# Side-chain changes in a minibinder against a Paenibacillus HPt domain-containing protein

The target is an HPt domain-containing protein from Paenibacillus.

Target sequence: MDQTPIKVWVDEDIAELIPGYMERRRVDLVMISEALQVEDFEKIMVIGHSMKGSGGGYGFPFISEIGRELEGHVVLKNAEGIILCRDLLEYYIRHLDILVKPSER

Starting binder sequence: MSKEKRELARYFRRLFKQARAYFEKKGDKEKLKKVDEYRQKYIKIFHYFYEADKNPGLRKYYYKEFRKLAKEISSLGFPKDLKNYDLEEILKKL

A model of the two together, with the target as the first chain:
């Protein structure tokens, strides 16, 4: 996995927005871990909902998928599943290679 | 991302591109710094706007922030060619 970057093509009009979007996701990693330690499942649900609602729009449908899976584990209070989703998000962000394409008109 | 939100992003990308190109050619480092500061502010506002999409009160607040930002960057004094893009028309569609 370390030797195989995950390539994602993004629209040139939004490319400048992507670093800030990803920084918000890195904050989510910390917030998920902290919320789980105190069993604040409601906060984790909010994070999952935000990821689910935003990933596809920014060009990262896999982030939306992780958000949906995270919501499911929160409903079940499945701490192991929550940790797996967080680890998957961290791996994805760490190995992204973002490529810029011209706007489609 | 909706077509209208992409049009908003395109509007600001072109505005910042034109401003940066102009002041780079002039060698105006003070204005280039201001362009970069306004660009960073735009990026933050867009992110918060995108997350607040379902809240009508927050949407109107961010429309005002986009208008203010467009005015601030335009006031730096560079030639603009955005005839095909009207910020008010874009905001109406959102």

All structures and outcomes described here are computed predictions, with no binding measurements behind them.

## His47→Asn

The first variant replaces His47, in the binder's second helix, which rests against target Tyr21. Evaluated for its predicted effect on binding, His47→Asn is strongly favorable, and the variant becomes the current lead.

Asn47 hydrogen-bonds to the backbone of target Leu17 and to target Tyr58, against which it also packs. Binder Arg6, Ile43 and Tyr48 gain packing with target Asp11, Glu16 and Arg24, respectively. The compact amide probably satisfies polar groups that the ring did not, letting neighboring residues settle closer.

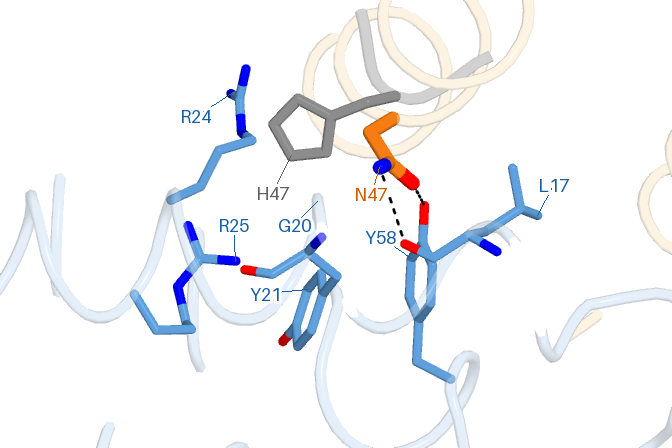
His47→Asn, with the old side chain in gray, the new one in orange, and target residues including Leu17, Tyr21, Arg24 and Tyr58 in blue. Here and below, any dashes link polar atoms that lie close in one sampled model; the text follows the consensus of the predictions, so the two can differ.

## Met1→His/Tyr42→Leu

Binder Met1, in the N-terminal loop, lies against target Ile14, Gly57 and Tyr58 and shares a backbone hydrogen bond with that glycine. Binder Tyr42, in the second helix, covers target Leu17. If Met1→His/Tyr42→Leu is introduced, binding is predicted to weaken greatly, so the current lead stands.

The variant cannot be placed reliably on the target. Either a more polar residue at 1 or a missing ring at 42 could spoil nonpolar packing, but their effects cannot be separated here.

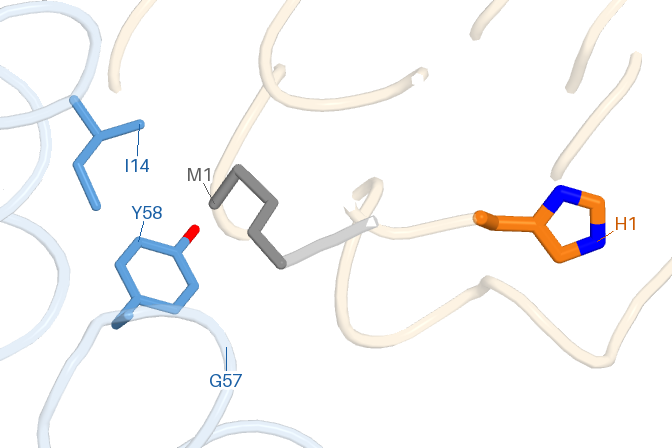
Met1→His near target Ile14, Gly57 and Tyr58, with the variant superimposed on the earlier design's pose.

## Arg13→His

Arg13, in the binder's first helix, packs against target Glu12 and Asp13 and forms salt bridges with both. The Arg13→His substitution reduces predicted affinity and is not kept.

His13 still touches both acids and hydrogen-bonds to target Glu12, but the salt bridges disappear. Binder Arg6 also shifts its packing from target Asp11 to Ile14. A shorter, mostly uncharged histidine is probably a poorer partner for this acidic loop.

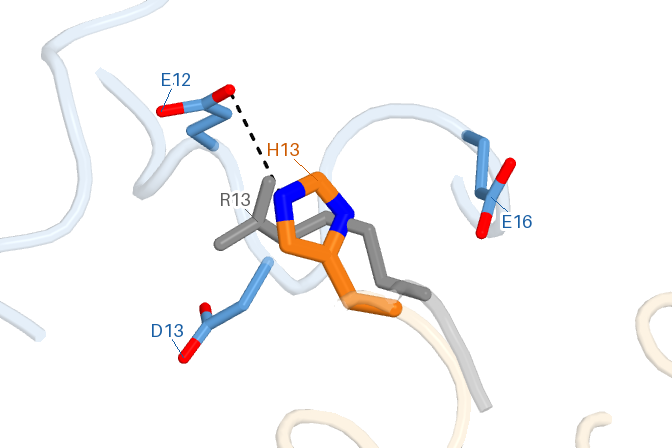
Arg13→His beside target Glu12, Asp13 and Glu16.

## Arg39→Gln/Lys54→Asp

Arg39, in the binder's second helix, forms a salt bridge with target Glu16. Lys54, in the following loop, packs against and hydrogen-bonds to target His49. For Arg39→Gln/Lys54→Asp, the computed call on binding is favorable, and both changes join Asn47 in the current lead.

Gln39 holds target Glu16 through a hydrogen bond, Asp54 has no lasting target contact, and binder Glu51 gains packing against target Ser54. A small resettling of the helix may outweigh the lost interactions, though neither change can be credited alone.

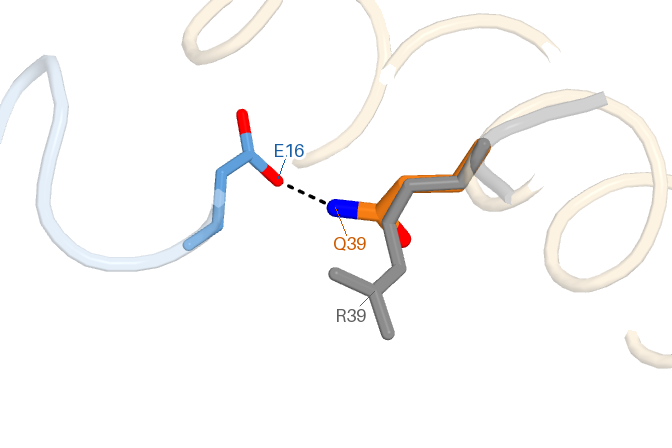
Arg39→Gln beside target Glu16.

## Glu51→Asp

From the binder's second helix, Glu51 forms salt bridges with target Arg24 and Arg25, hydrogen-bonds to target Ser50 and touches target Ser54. If Glu51→Asp is introduced, binding is expected to weaken sharply, and the glutamate stays.

Asp51 retains only the bridge to target Arg24. The charge is the same, so reach is the likely problem: one methylene shorter, the side chain no longer spans this polar cluster.

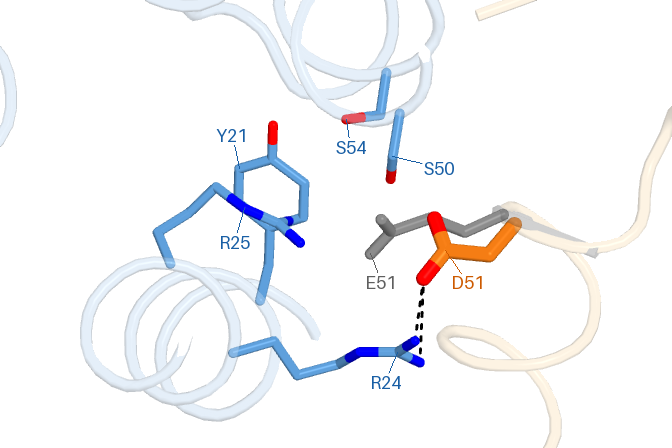
Glu51→Asp among target Tyr21, Arg24, Arg25, Ser50 and Ser54.

## Arg13→His/Ile43→Ala

This variant replaces binder Arg13, the partner of target Glu12 and Asp13, along with second-helix Ile43, which leans on target Glu16 and Leu17. The Arg13→His/Ile43→Ala substitution is about neutral for predicted affinity, and the current lead is unchanged.

His13 trades the salt bridges for hydrogen bonds to target Glu12 and Glu16, while Ala43 only grazes the surface. Binder Lys17 gains a salt bridge to target Glu12, and binder Met1 loses its backbone hydrogen bond. The added polar contacts may offset the cost seen with histidine alone.

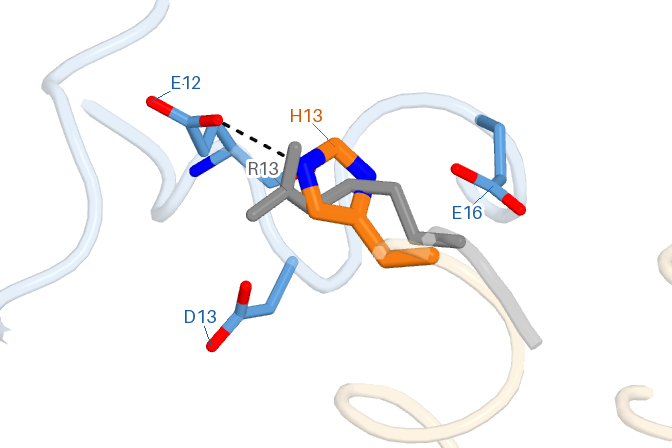
Arg13→His in the paired variant, with target Glu12, Asp13 and Glu16.

## Ile43→Ala

Here binder Ile43, lying over target Glu16 and Leu17, is shortened by itself. Evaluated for its effect on modelled binding, Ile43→Ala is called neutral and is not adopted.

Alanine scarcely reaches either residue, but binder Gln39 and Tyr42 now pack against target Glu16. These neighbors may make up for the missing bulk.

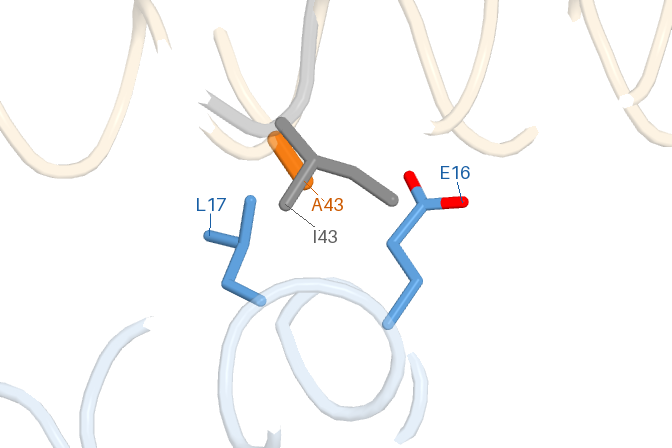
Ile43→Ala over target Glu16 and Leu17.

## Tyr63→Ile

Tyr63 sits in the binder's third helix and makes no persistent contact with the target. With Tyr63→Ile in the binder, binding is predicted to weaken, so the tyrosine is retained.

Ile63 also stays clear of the target, and binder Asp54 gains a hydrogen bond to target His49. These contacts do not explain the loss, which might arise from packing within the binder.

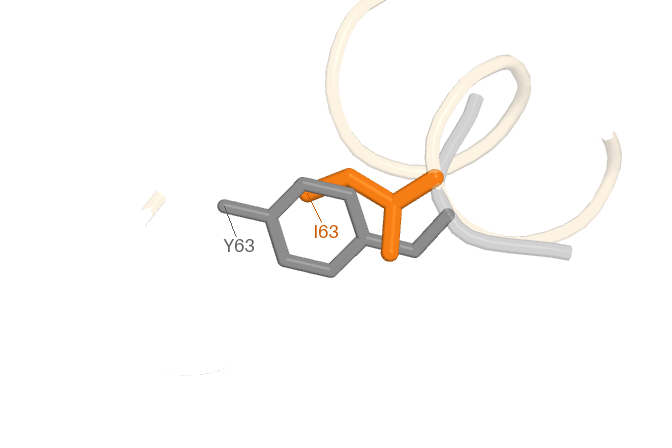
Tyr63→Ile, with no target residue near enough to be drawn.

## Tyr48→Leu/Glu51→Lys

In the binder's second helix, Tyr48 rests on target Arg24, while Glu51 engages target Arg24, Arg25, Ser50 and Ser54. The Tyr48→Leu/Glu51→Lys substitution greatly reduces computed affinity and is set aside.

No dependable bound arrangement emerges. A lysine facing two arginines is a plausible source of repulsion, in keeping with the sensitivity to Glu51→Asp, although the leucine may contribute.

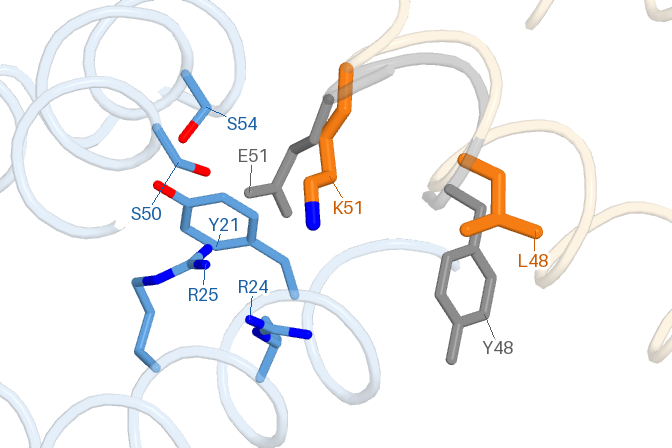
Tyr48→Leu/Glu51→Lys with target Tyr21, Arg24, Arg25, Ser50 and Ser54.

## Arg13→His/Asp53→Phe

Binder Arg13 bridges target Glu12 and Asp13, whereas Asp53, in the loop after the binder's second helix, has no regular target partner. For Arg13→His/Asp53→Phe, the predicted effect on binding is unfavorable, and neither change is kept.

His13 hydrogen-bonds to target Glu12, and Phe53 finds no partner. Binder Lys17 again bridges to target Glu12, but binder Asn47 loses a backbone hydrogen bond to target Arg24, and binder Glu51 no longer packs against target Ser54. The result resembles Arg13→His alone, so the phenylalanine need not be responsible.

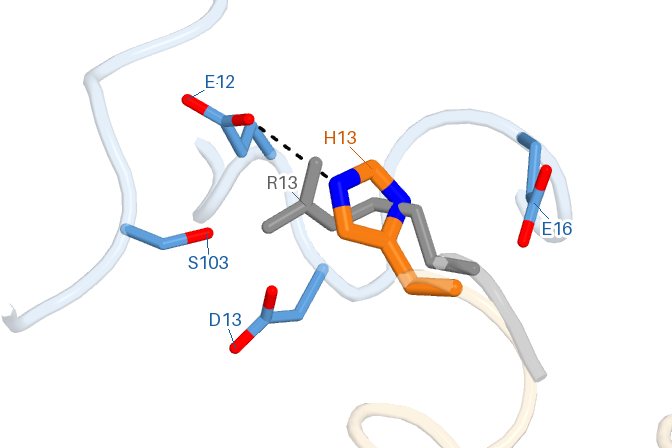
Arg13→His with target Glu12, Asp13, Glu16 and Ser103.

## Arg14→Lys/Phe66→Leu

Arg14, in the binder's first helix, lies near the similarly charged target Arg105. Phe66, in its third helix, has no sustained target contact. If Arg14→Lys/Phe66→Leu is introduced, modelled binding weakens greatly, and the current lead is retained.

Lys14 leaves the like charges close together, and Leu66 remains off the interface. The binder again loses the Asn47 backbone bond to target Arg24 and the Glu51 packing against target Ser54. Altered internal packing could be displacing the second helix, but neither change is tested alone.

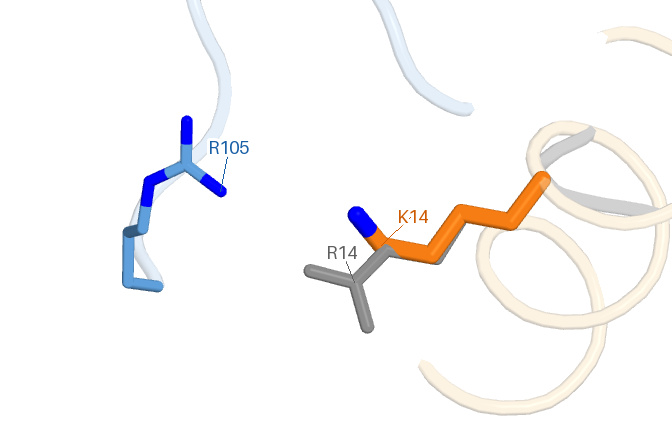
Arg14→Lys near target Arg105.

## Tyr48→Ala

This change removes the second-helix ring that the binder lays against target Arg24. The Tyr48→Ala substitution is roughly neutral with respect to predicted affinity and is not carried forward.

Ala48 makes no stable target contact, and the backbone bond from binder Asn47 to target Arg24 is lost as well. Both interactions appear dispensable, so losing that bond alone is unlikely to explain the preceding two results.

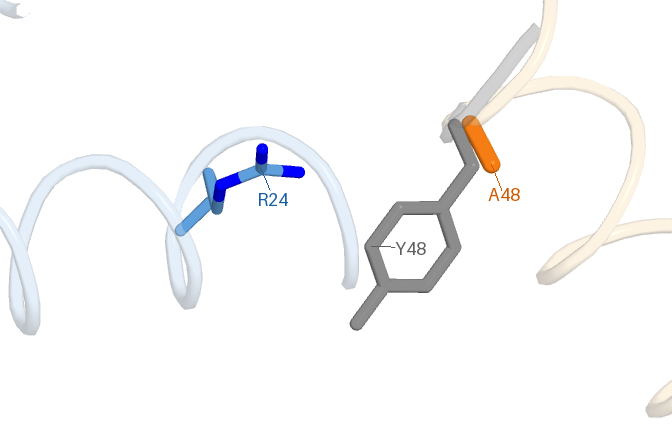
Tyr48→Ala beside target Arg24.

## Arg59→Gln

Arg59, in the binder's third helix, does not consistently touch the target. Arg59→Gln is evaluated for its effect on binding, and the computed call is neutral, leaving the current lead in place.

Gln59 likewise has no target partner, which suggests that this charge matters little to recognition.

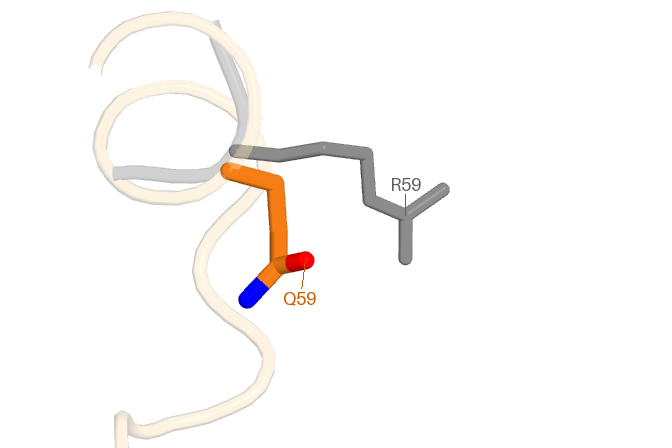
Arg59→Gln, with no target residue within drawing range.

## Ile43→Ser

A small polar residue replaces binder Ile43, which contacts target Glu16 and Leu17. If Ile43→Ser is introduced, binding is expected to stay about the same, and the isoleucine remains.

Ser43 hydrogen-bonds to the backbone of target Glu16, and binder Gln39 and Tyr42 close in on that residue. Binder Met1 loses its backbone bond to target Gly57. The gains and losses apparently balance.

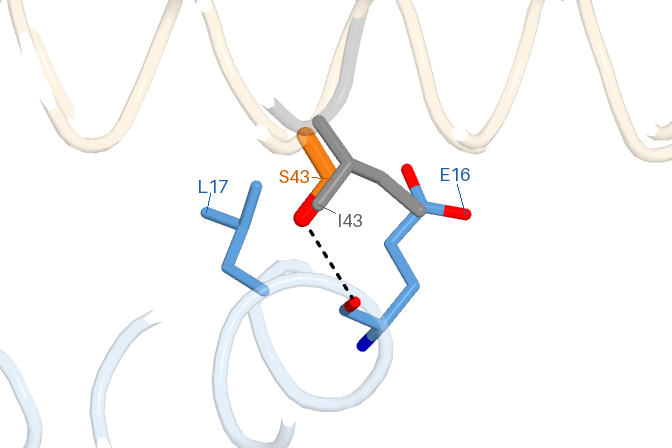
Ile43→Ser over target Glu16 and Leu17.

## Tyr42→Ile

Binder Tyr42, which covers target Leu17 from the second helix, now changes alone. The Tyr42→Ile substitution sharply reduces predicted affinity and is discarded.

The binder's placement becomes too uncertain to assign contacts. Hydrophobicity alone seems insufficient here: a branched aliphatic side chain may not reproduce the ring's broad surface. The same reasoning could account for Met1→His/Tyr42→Leu, without showing that the histidine is harmless.

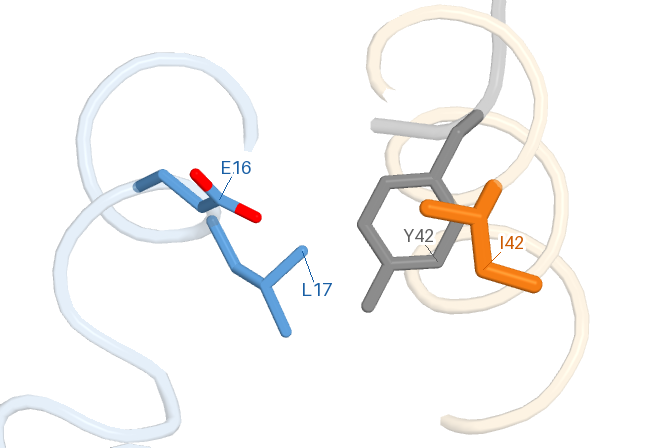
Tyr42→Ile near target Glu16 and Leu17.

## Ile43→Lys

A long, positively charged side chain replaces binder Ile43 against target Glu16 and Leu17. For Ile43→Lys, the call on predicted binding is neutral, and the change is not adopted.

Lys43 packs against the same residues, probably through its methylene groups, and forms no salt bridge with the glutamate. Together with alanine and serine, it marks this position as tolerant.

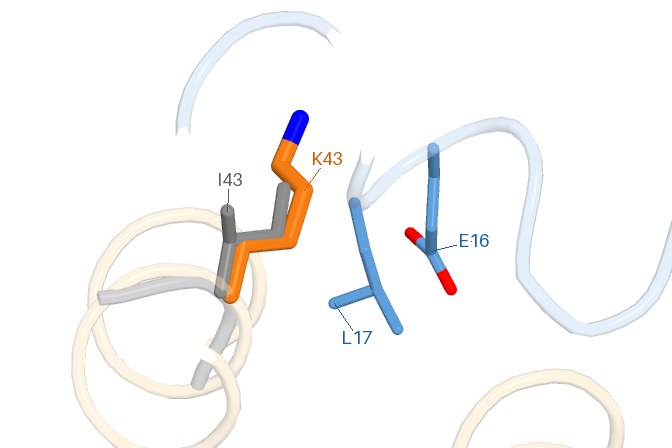
Ile43→Lys over target Glu16 and Leu17.

## Arg6→Gln

Arg6, in the binder's first helix, lies against target Asp11 and forms a salt bridge with it. The Arg6→Gln substitution leaves computed affinity about the same, and the current lead stands.

Gln6 hydrogen-bonds to the same aspartate, so an uncharged donor appears sufficient here.

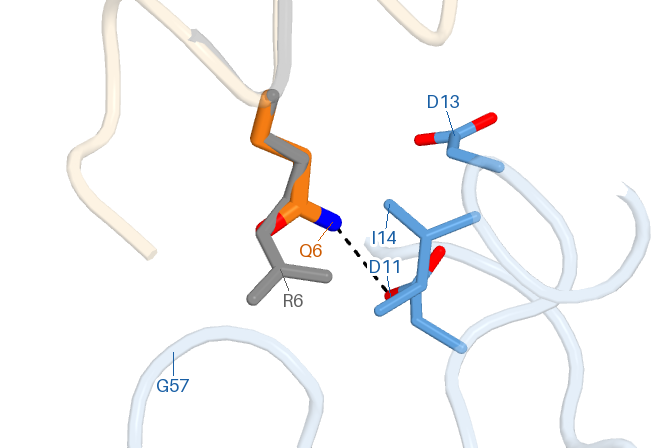
Arg6→Gln with target Asp11, Asp13, Ile14 and Gly57.

## The final design and what the target favors

The best design overall carries His47→Asn/Arg39→Gln/Lys54→Asp. It is predicted to bind far better than the starting binder, with a confidently modelled interface.

Final binder sequence: MSKEKRELARYFRRLFKQARAYFEKKGDKEKLKKVDEYQQKYIKIFNYFYEADDNPGLRKYYYKEFRKLAKEISSLGFPKDLKNYDLEEILKKL

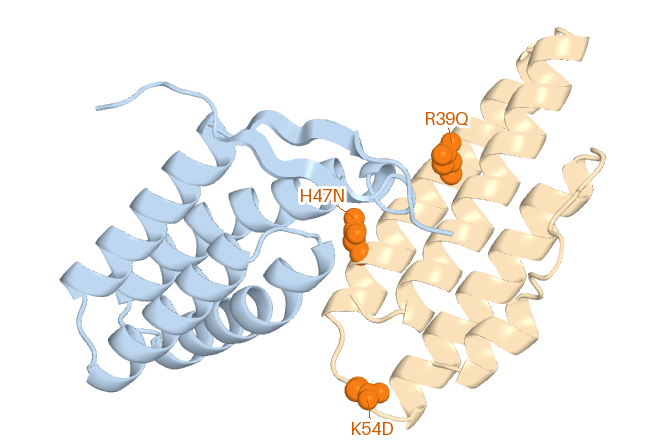
The whole final complex, with the target in pale blue, the binder in pale orange and the side chains that differ from the start as orange spheres.

The predictions favor an interface centered on the binder's second helix. Position 47 suits a small amide that can hydrogen-bond to the target's Leu17 backbone and Tyr58. Position 51 calls for an acid with glutamate's reach, spanning target Arg24, Arg25 and Ser50. Position 42 favors tyrosine over an aliphatic residue against target Leu17. Binder Phe46, Tyr50 and Met1 add packing around target Leu17 and Tyr58, though their individual importance is untested.

Along the target's acidic stretch, arginine is the safer choice at binder position 13, while glutamine serves about as well as arginine at 6. Binder Gln39 and Asp54 are favored as a pair, and positions 43, 48 and 59 tolerate the single changes tried.

The predictions argue against shortening the binder's Glu51 or removing its ring at 42, and probably against a positive charge at 51. They also counsel caution with binder Tyr63 and, less certainly, Phe66, since an aromatic residue may support an interface without touching the target.